Side-chain replacements in a minibinder against ribonuclease VapC

The target was the bacterial ribonuclease VapC.

Target sequence: MIHLDTSFLIGALARGSPEDRKLREWLGASEHLGMSAIAWAEFLCGPIDKSVLKLATGIIRRRSSFAEEQAIIAARLFNESGRQRGTFVDCMIAATALSEGALIATSNVSDFRRFEPFGLKMAPC

Starting binder sequence: SKPRELLIELYEVARAFLEELIAAKEAGELSKEEVERRMKEFEELNKKFSELREKIYKEQAAQ

Backbone model:
């Protein structure tokens, strides 16, 4: 299972981008592509064309729930990675991936590397 | 494999159709009825893509 974050999904929708090429590779390999409900909500907050939304729902097989289990993990990640202002959304996204044993695919790799000591794994490029 | 090659081809066709539709809408070239008609065509392409993807996924899980 690979969870896309919002930045990766947006990048993948731009033809010819590095994210577009990786997405095509994963589709061809029949990888399981998911997304946290938090990252999905972030995507929906953008100015999304209705047809783009339909394409995105065809790409993302699973939109994974954020419940108490994920909240506990997200709080641990935030508290133990330095309580940095503006990082809690990333903590929630990382916690959802961790709770499902998923790899994370992101255009902002540096933003998620801080969670590797807690078991978060990046999707291969 | 031919099913995975077909999957990528369906994705390419759906993406190209989507991009042409968005460009024509932004250029103001389409009536409301024309947008709705083209959306239905896109939905059919996207459905074929999703169904083939599920079929390939289920066949892999059975192995």
């Amino acid at each position: 299972m690979i969870h896309l974050d919002t930045s990766f999904l947006i990048g993948a929708l731009a033809r010819g981008s590095p994210e577009d090429r990786k997405l095509r590779e994963w589709l061809g390999a029949s990888e399981h592509l998911g997304m946290s409900a938090i990252a999905w909500a972030e995507f929906l907050c953008g100015p999304i064309d209705k047809s783009v939304l339909k394409l995105a729902t065809g790409i993302i097989r699973r939109r994974s729930s954020f419940a108490e289990e994920q909240a506990i993990i997200a709080a641990r990640l935030f508290n133990e990675s330095g309580r940095q202002r503006g990082t809690f959304v990333d903590c929630m996204i990382a916690a959802t991936a961790l709770s499902e044993g998923a790899l994370i695919a992101t255009s902002n790799v540096s933003d998620f590397r801080r969670f590797e000591p807690f078991g978060l794994k990046m999707a291969p490029c | 494999s031919k099913p995975r090659e077909l999957l990528i081809e369906l994705y390419e066709v759906a993406r190209a159709f989507l991009e042409e539709l968005i460009a024509a809408k932004e250029a103001g070239e389409l009536s409301k009825e024309e947008v709705e008609r083209r959306m239905k065509e896109f939905e059919e392409l996207n459905k074929k893509f999703s169904e083939l993807r599920e079929k390939i996924y289920k066949e892999q899980a059975a192995q």

All structures and binding outcomes described here came from computation, not experiment.

1. The variant carrying L7K and L18D ranked far worse than the starting design, which remained the reference (the best design so far). In the binder's first helix, L18 had rested against target S51, V52 and L55, while L7 only grazed target L27. The variant could not be placed reliably on the target. A charge in the largely nonpolar site around position 18 was a plausible cause, although L7K may have contributed.

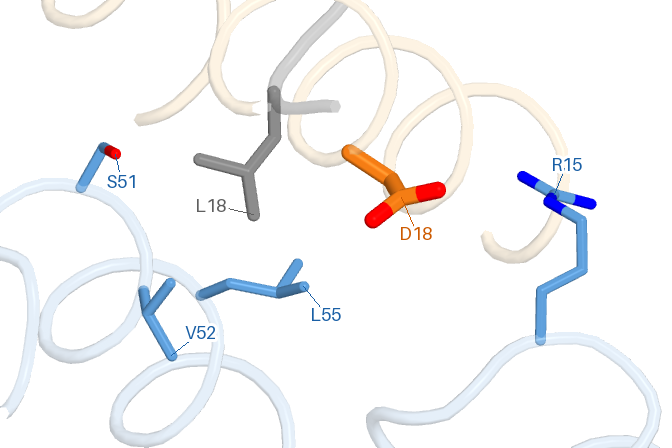
L18D laid onto the earlier design's pose, with the old side chain gray, the new one orange and target R15, S51, V52 and L55 blue. Each close-up shows one of several predicted models, with close polar atoms joined by dashes; some don't hold up in repeat predictions, and the text doesn't count them.

2. With M39E, in the second helix, the modelled interaction became much stronger. Methionine had lain against target S51 and K54, whereas glutamate only brushed S51, so direct contacts did not explain the gain. A negative charge may have suited the nearby target lysines K50 and K54. This variant became the reference.

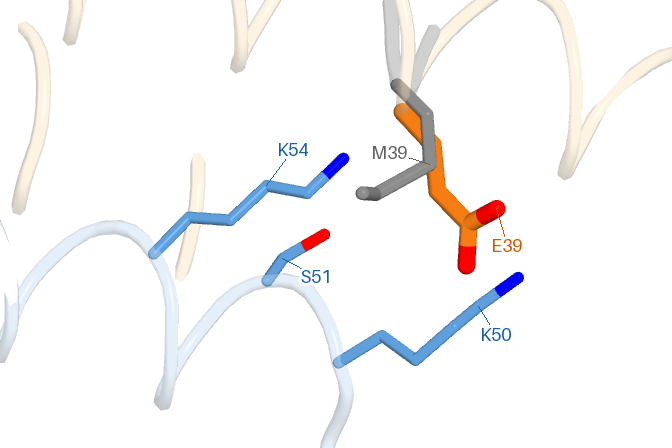
M39E beside target K50, S51 and K54.

3. Together, F42D and R53Y were predicted to be strongly deleterious. Binder position 42 traded packing against target S51 and L55 for a hydrogen bond to S51. Binder R53 had hydrogen-bonded to the target backbone at G58 and I59; tyrosine bonded to that of E31 instead and lay against L27, I59 and R61. Binder N46 also lost its bond to target K54. Uncovering the nonpolar target L55 may have been costly, but the replacements were not separated.

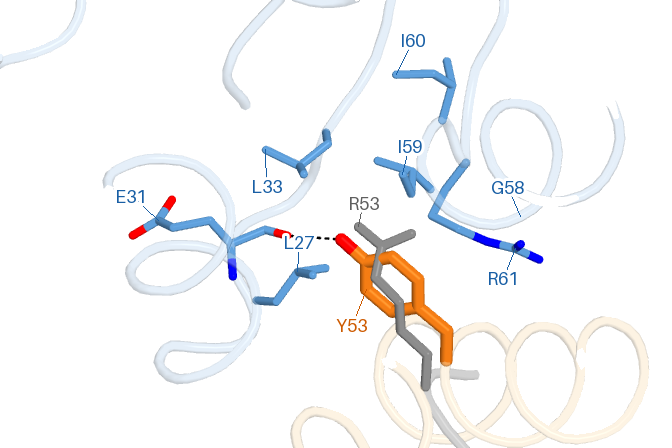
R53Y among target L27, E31, G58, I59 and R61.

4. Combining P3E with the reversion E39M gave a variant that ranked far worse. Binder position 3 made no lasting target contact as either residue, and M39 regained its packing against target S51 and K54. Read alongside variant 2, this pointed to the loss of glutamate at 39 as the likely cause.

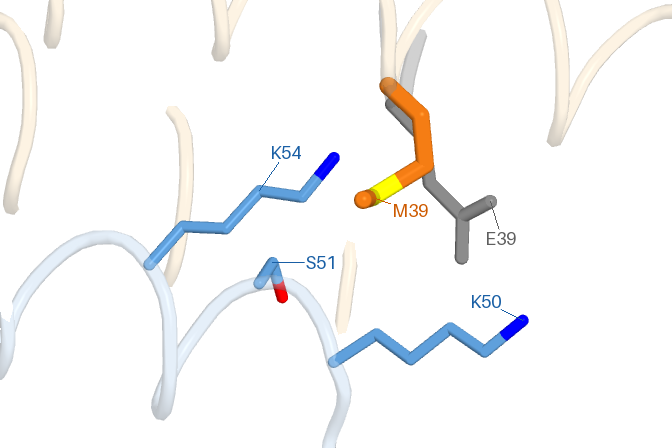
E39M beside target K50, S51 and K54.

5. K25H underperformed the reference by a wide margin in silico. Binder K25, in the first helix, had formed a salt bridge with target D49, and the variant yielded no dependable model of the complex. Histidine is shorter and mostly uncharged at neutral pH, so it probably could not sustain that pairing.

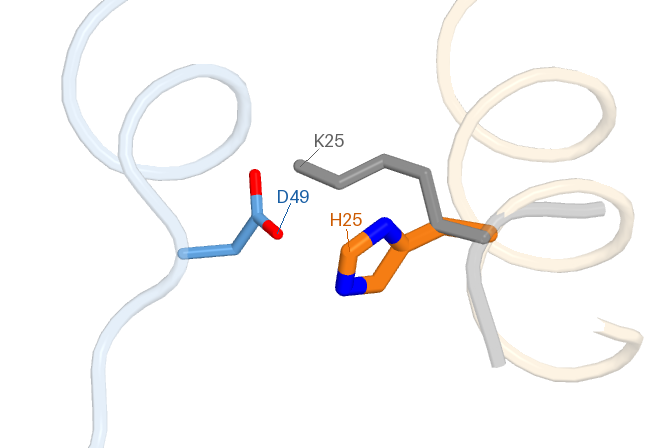
K25H near target D49.

6. The modelled interaction became much weaker with Y11L and N46H. Binder Y11 had spanned target R24, L27, L55 and I59, while binder N46 had hydrogen-bonded to the backbone of target K54. The variant's placement was uncertain. Leucine may have underfilled the tyrosine's site, or histidine may have fitted poorly where the amide had been.

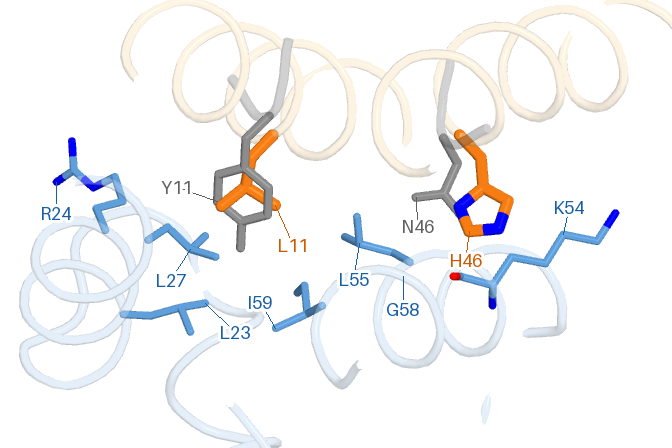
Y11L and N46H with target R24, L27, K54, L55 and I59.

7. The pair E19D and F49Y ranked worse. The shorter binder D19 kept the salt bridge to target R15 but no longer packed against it. Binder Y49 only skimmed target L27 and G58, which phenylalanine had covered, perhaps because the hydroxyl suited that nonpolar surface poorly. Either loss could have outweighed the packing gained by binder I22 and R53.

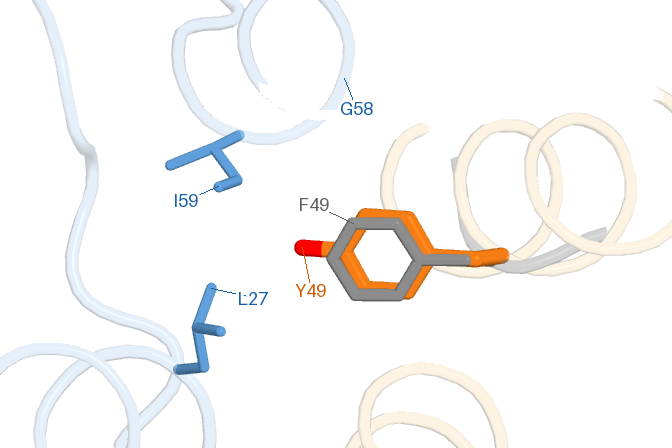
F49Y facing target L27, G58 and I59.

8. A variant with E39D and F49K was predicted to be highly deleterious, and no trustworthy arrangement of its complex emerged. Lysine put a flexible, charged chain where the binder's ring had met target L27 and G58. That seemed the likelier problem, since binder E39 had made little contact, but variant 2 had shown that position 39 could matter too.

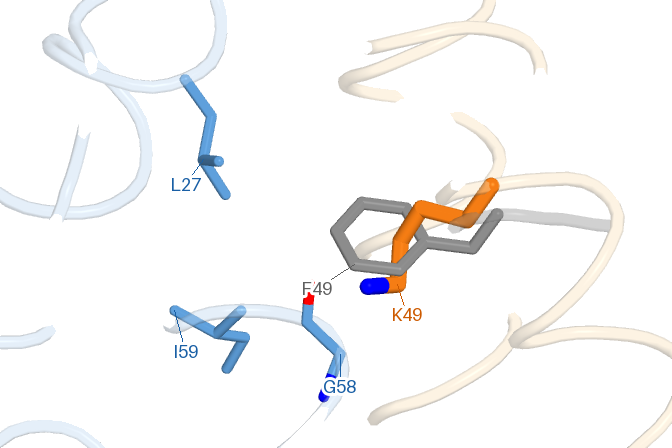
F49K facing target L27, G58 and I59.

9. E12Q with R15D ranked far worse. Binder E12 had formed salt bridges with target R15 and R24. The binder's own R15 had paired with target D20, hydrogen-bonded to the target backbone at A12 and L13, and lain against L13 and L55. Although that arginine sat near positive target charges, its interactions probably outweighed the repulsion. The variant had no reliable placement, and neither replacement could be blamed alone.

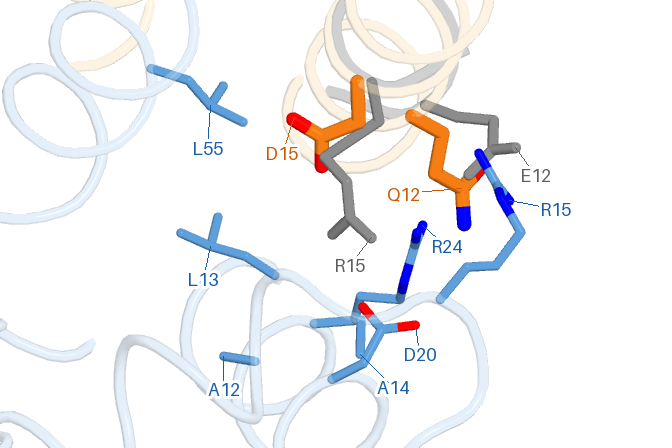
R15D and E12Q laid onto the earlier design's pose, with target A12, L13, R15, D20, R24 and L55.

10. Introducing N46D and S50H weakened the modelled interaction. Binder position 46 lost its hydrogen bond to the backbone of target K54, plausibly because aspartate lacks asparagine's donor group. Binder position 50 stayed in marginal contact with target G58. Further along, binder R4 lost its bond to target S30, and new contacts from binder R53 and Y57 did not compensate.

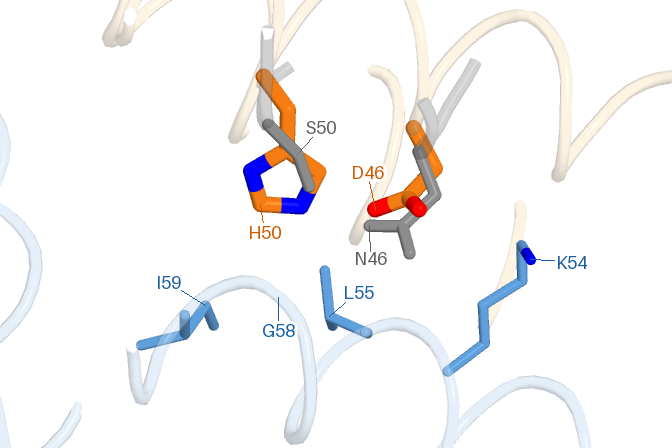
N46D and S50H alongside target K54, L55, G58 and I59.

11. F42L alone greatly underperformed in silico. Leucine still touched target S51 but no longer reached L55. Packing also disappeared between binder Y11, I22 and R53 and target L55, D49 and L27, respectively. Hydrophobic character alone was apparently insufficient: the larger ring seemed to help seat both helices.

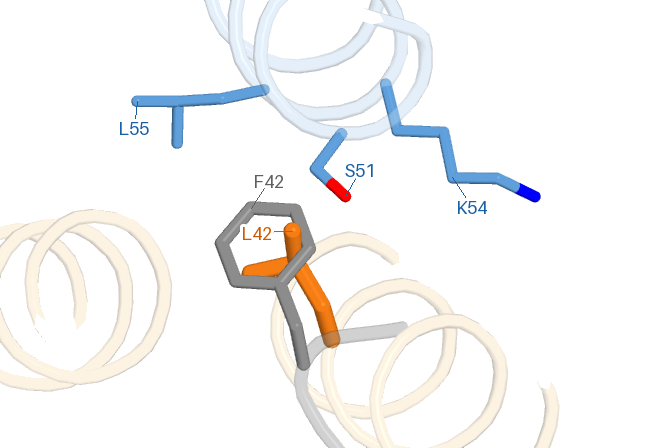
F42L beside target S51, K54 and L55.

12. The double replacement K25A and E54A ranked far worse. It removed two salt bridges, from binder K25 to target D49 and from binder E54 to target R61, although binder R53 gained packing against R61. The result agreed with variant 5 on the value of the lysine but left the glutamate's share unresolved.

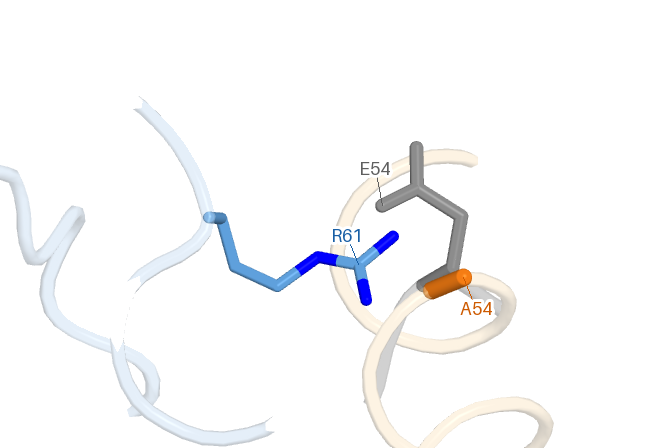
E54A near target R61.

13. R4Q and Y57H together outperformed the reference in silico. Binder Q4 kept the hydrogen bond to target S30 and added packing against G28. Binder Y57 had hydrogen-bonded to target H32 and leaned on H32 and R61; the smaller histidine lay against S30 and H32 and bonded to the S30 backbone. Binder R53 also gained a bond to the backbone of target E31. A closer fit to this target loop may have explained the gain, and both replacements joined M39E in the reference.

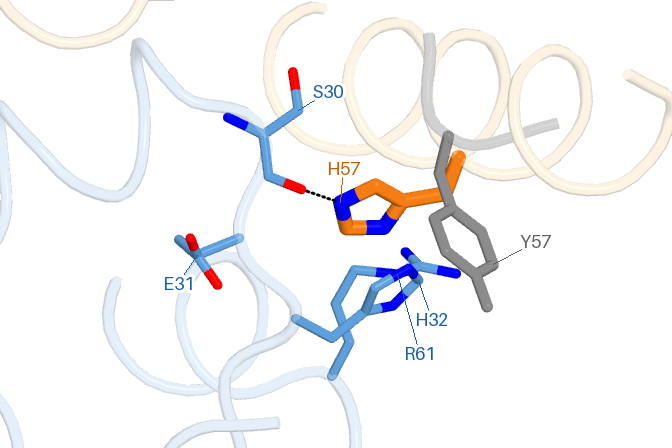
Y57H with target S30, E31, H32 and R61.

14. The combination of I8M and F49W was predicted to be beneficial. Binder M8 retained contact with target L27 and G28 and extended to R24. Binder W49 covered target L27, G58 and I59, as phenylalanine had in the reference, but with a broader ring. Fuller coverage around L27 may have outweighed the contacts lost by binder Q4, Y11 and R15. Both replacements were carried forward, their separate contributions unknown.

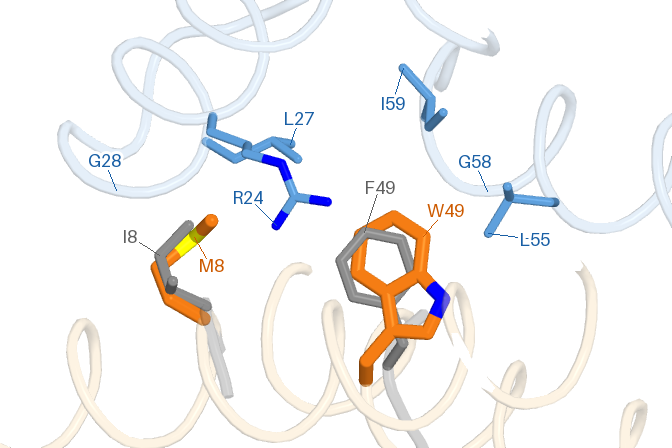
F49W and I8M around target R24, L27, G28, G58 and I59.

15. The reversion Q4R ranked about level with the reference, which was retained. Both side chains hydrogen-bonded to target S30. This suggested that Y57H had supplied the gain in variant 13, although the surrounding sequence had since changed.

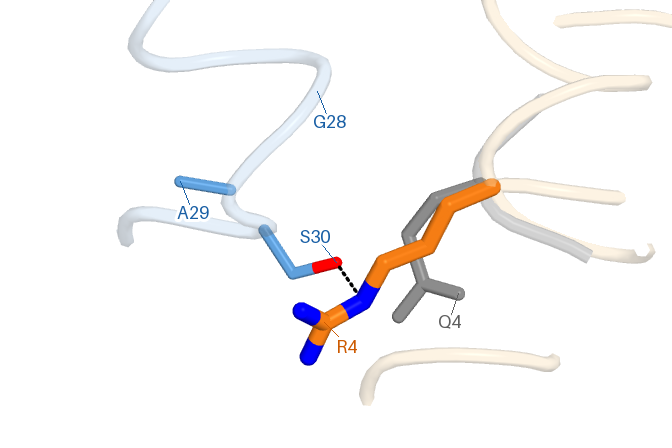
Q4R near target G28, A29 and S30.

16. E19Q was predicted to be neutral and was not adopted. Glutamine preserved the packing against target R15 and exchanged the salt bridge for a hydrogen bond, while binder R15 regained its bond to the backbone of target L13. Reach may therefore have mattered more than charge at position 19.

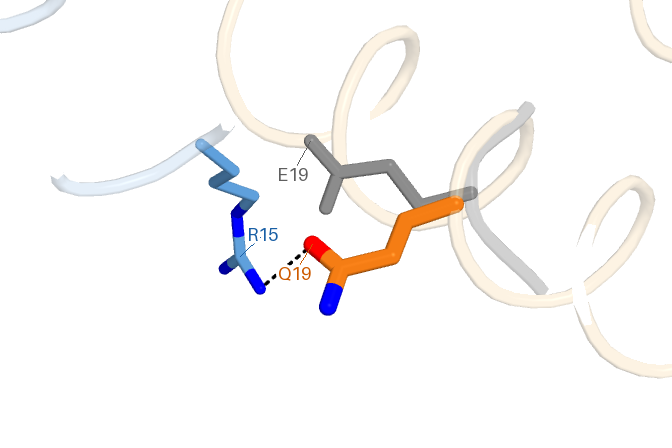
E19Q beside target R15.

17. R53I with H57L left the modelled interaction essentially unchanged, and the reference stood. Binder I53 lay against target R61, giving up arginine's contact with L27 and its bonds to the backbone of G58 and I59. Binder L57 stayed against target S30 and H32 without the backbone bond. Nonpolar packing may have offset the lost hydrogen bonds.

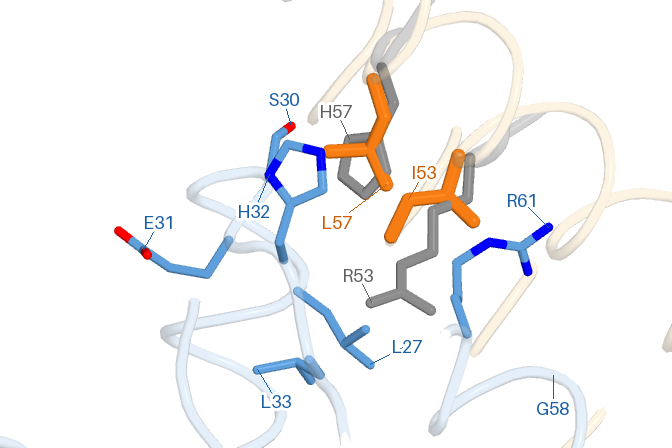
R53I and H57L with target L27, S30, H32, G58 and R61.

The best design overall was variant 14, which carried R4Q, I8M, M39E, F49W and Y57H. It ranked far better than the start, and its interface was predicted with confidence.

Final binder sequence: SKPQELLMELYEVARAFLEELIAAKEAGELSKEEVERREKEFEELNKKWSELREKIHKEQAAQ

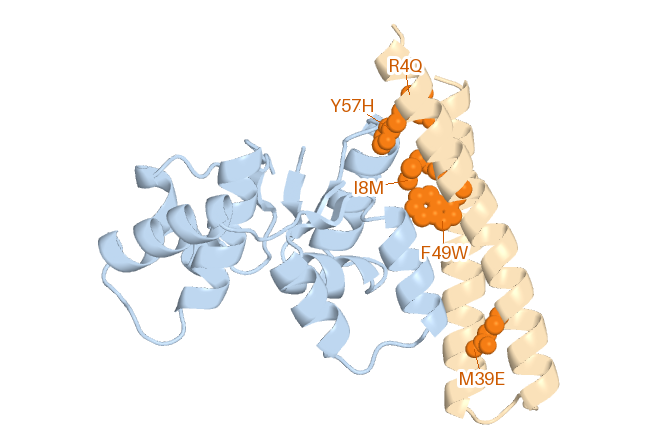
The final complex, with the target pale blue, the binder pale orange and side chains that differ from the start as orange spheres.

The predictions favored a binder that covered target L27, V52, L55, G58 and I59 with large, mostly nonpolar side chains: aromatic rings at binder positions 11, 42 and 49, supported by M8, L18 and I22. Around this core they favored complementary charges, pairing binder K25 with target D49, binder E12 with target R15 and R24, binder R15 with target D20, binder E43 with target K54, and binder E54 with target R61. Binder E39 formed a salt bridge with target K50 in the final model, despite lying near target D49. Binder N46 and H57 supplied hydrogen bonds to the target backbone.

Single replacements gave the clearest support to binder K25, E39 and F42, while the other preferences rested on paired replacements or modelled contacts alone. Binder position 4 accepted glutamine or arginine, position 19 accepted glutamate or glutamine, and positions 53 and 57 jointly tolerated aliphatic residues. The predictions argued against placing charges in the nonpolar core, shrinking F42, restoring methionine at 39, or removing the positive partners of target D20 and D49.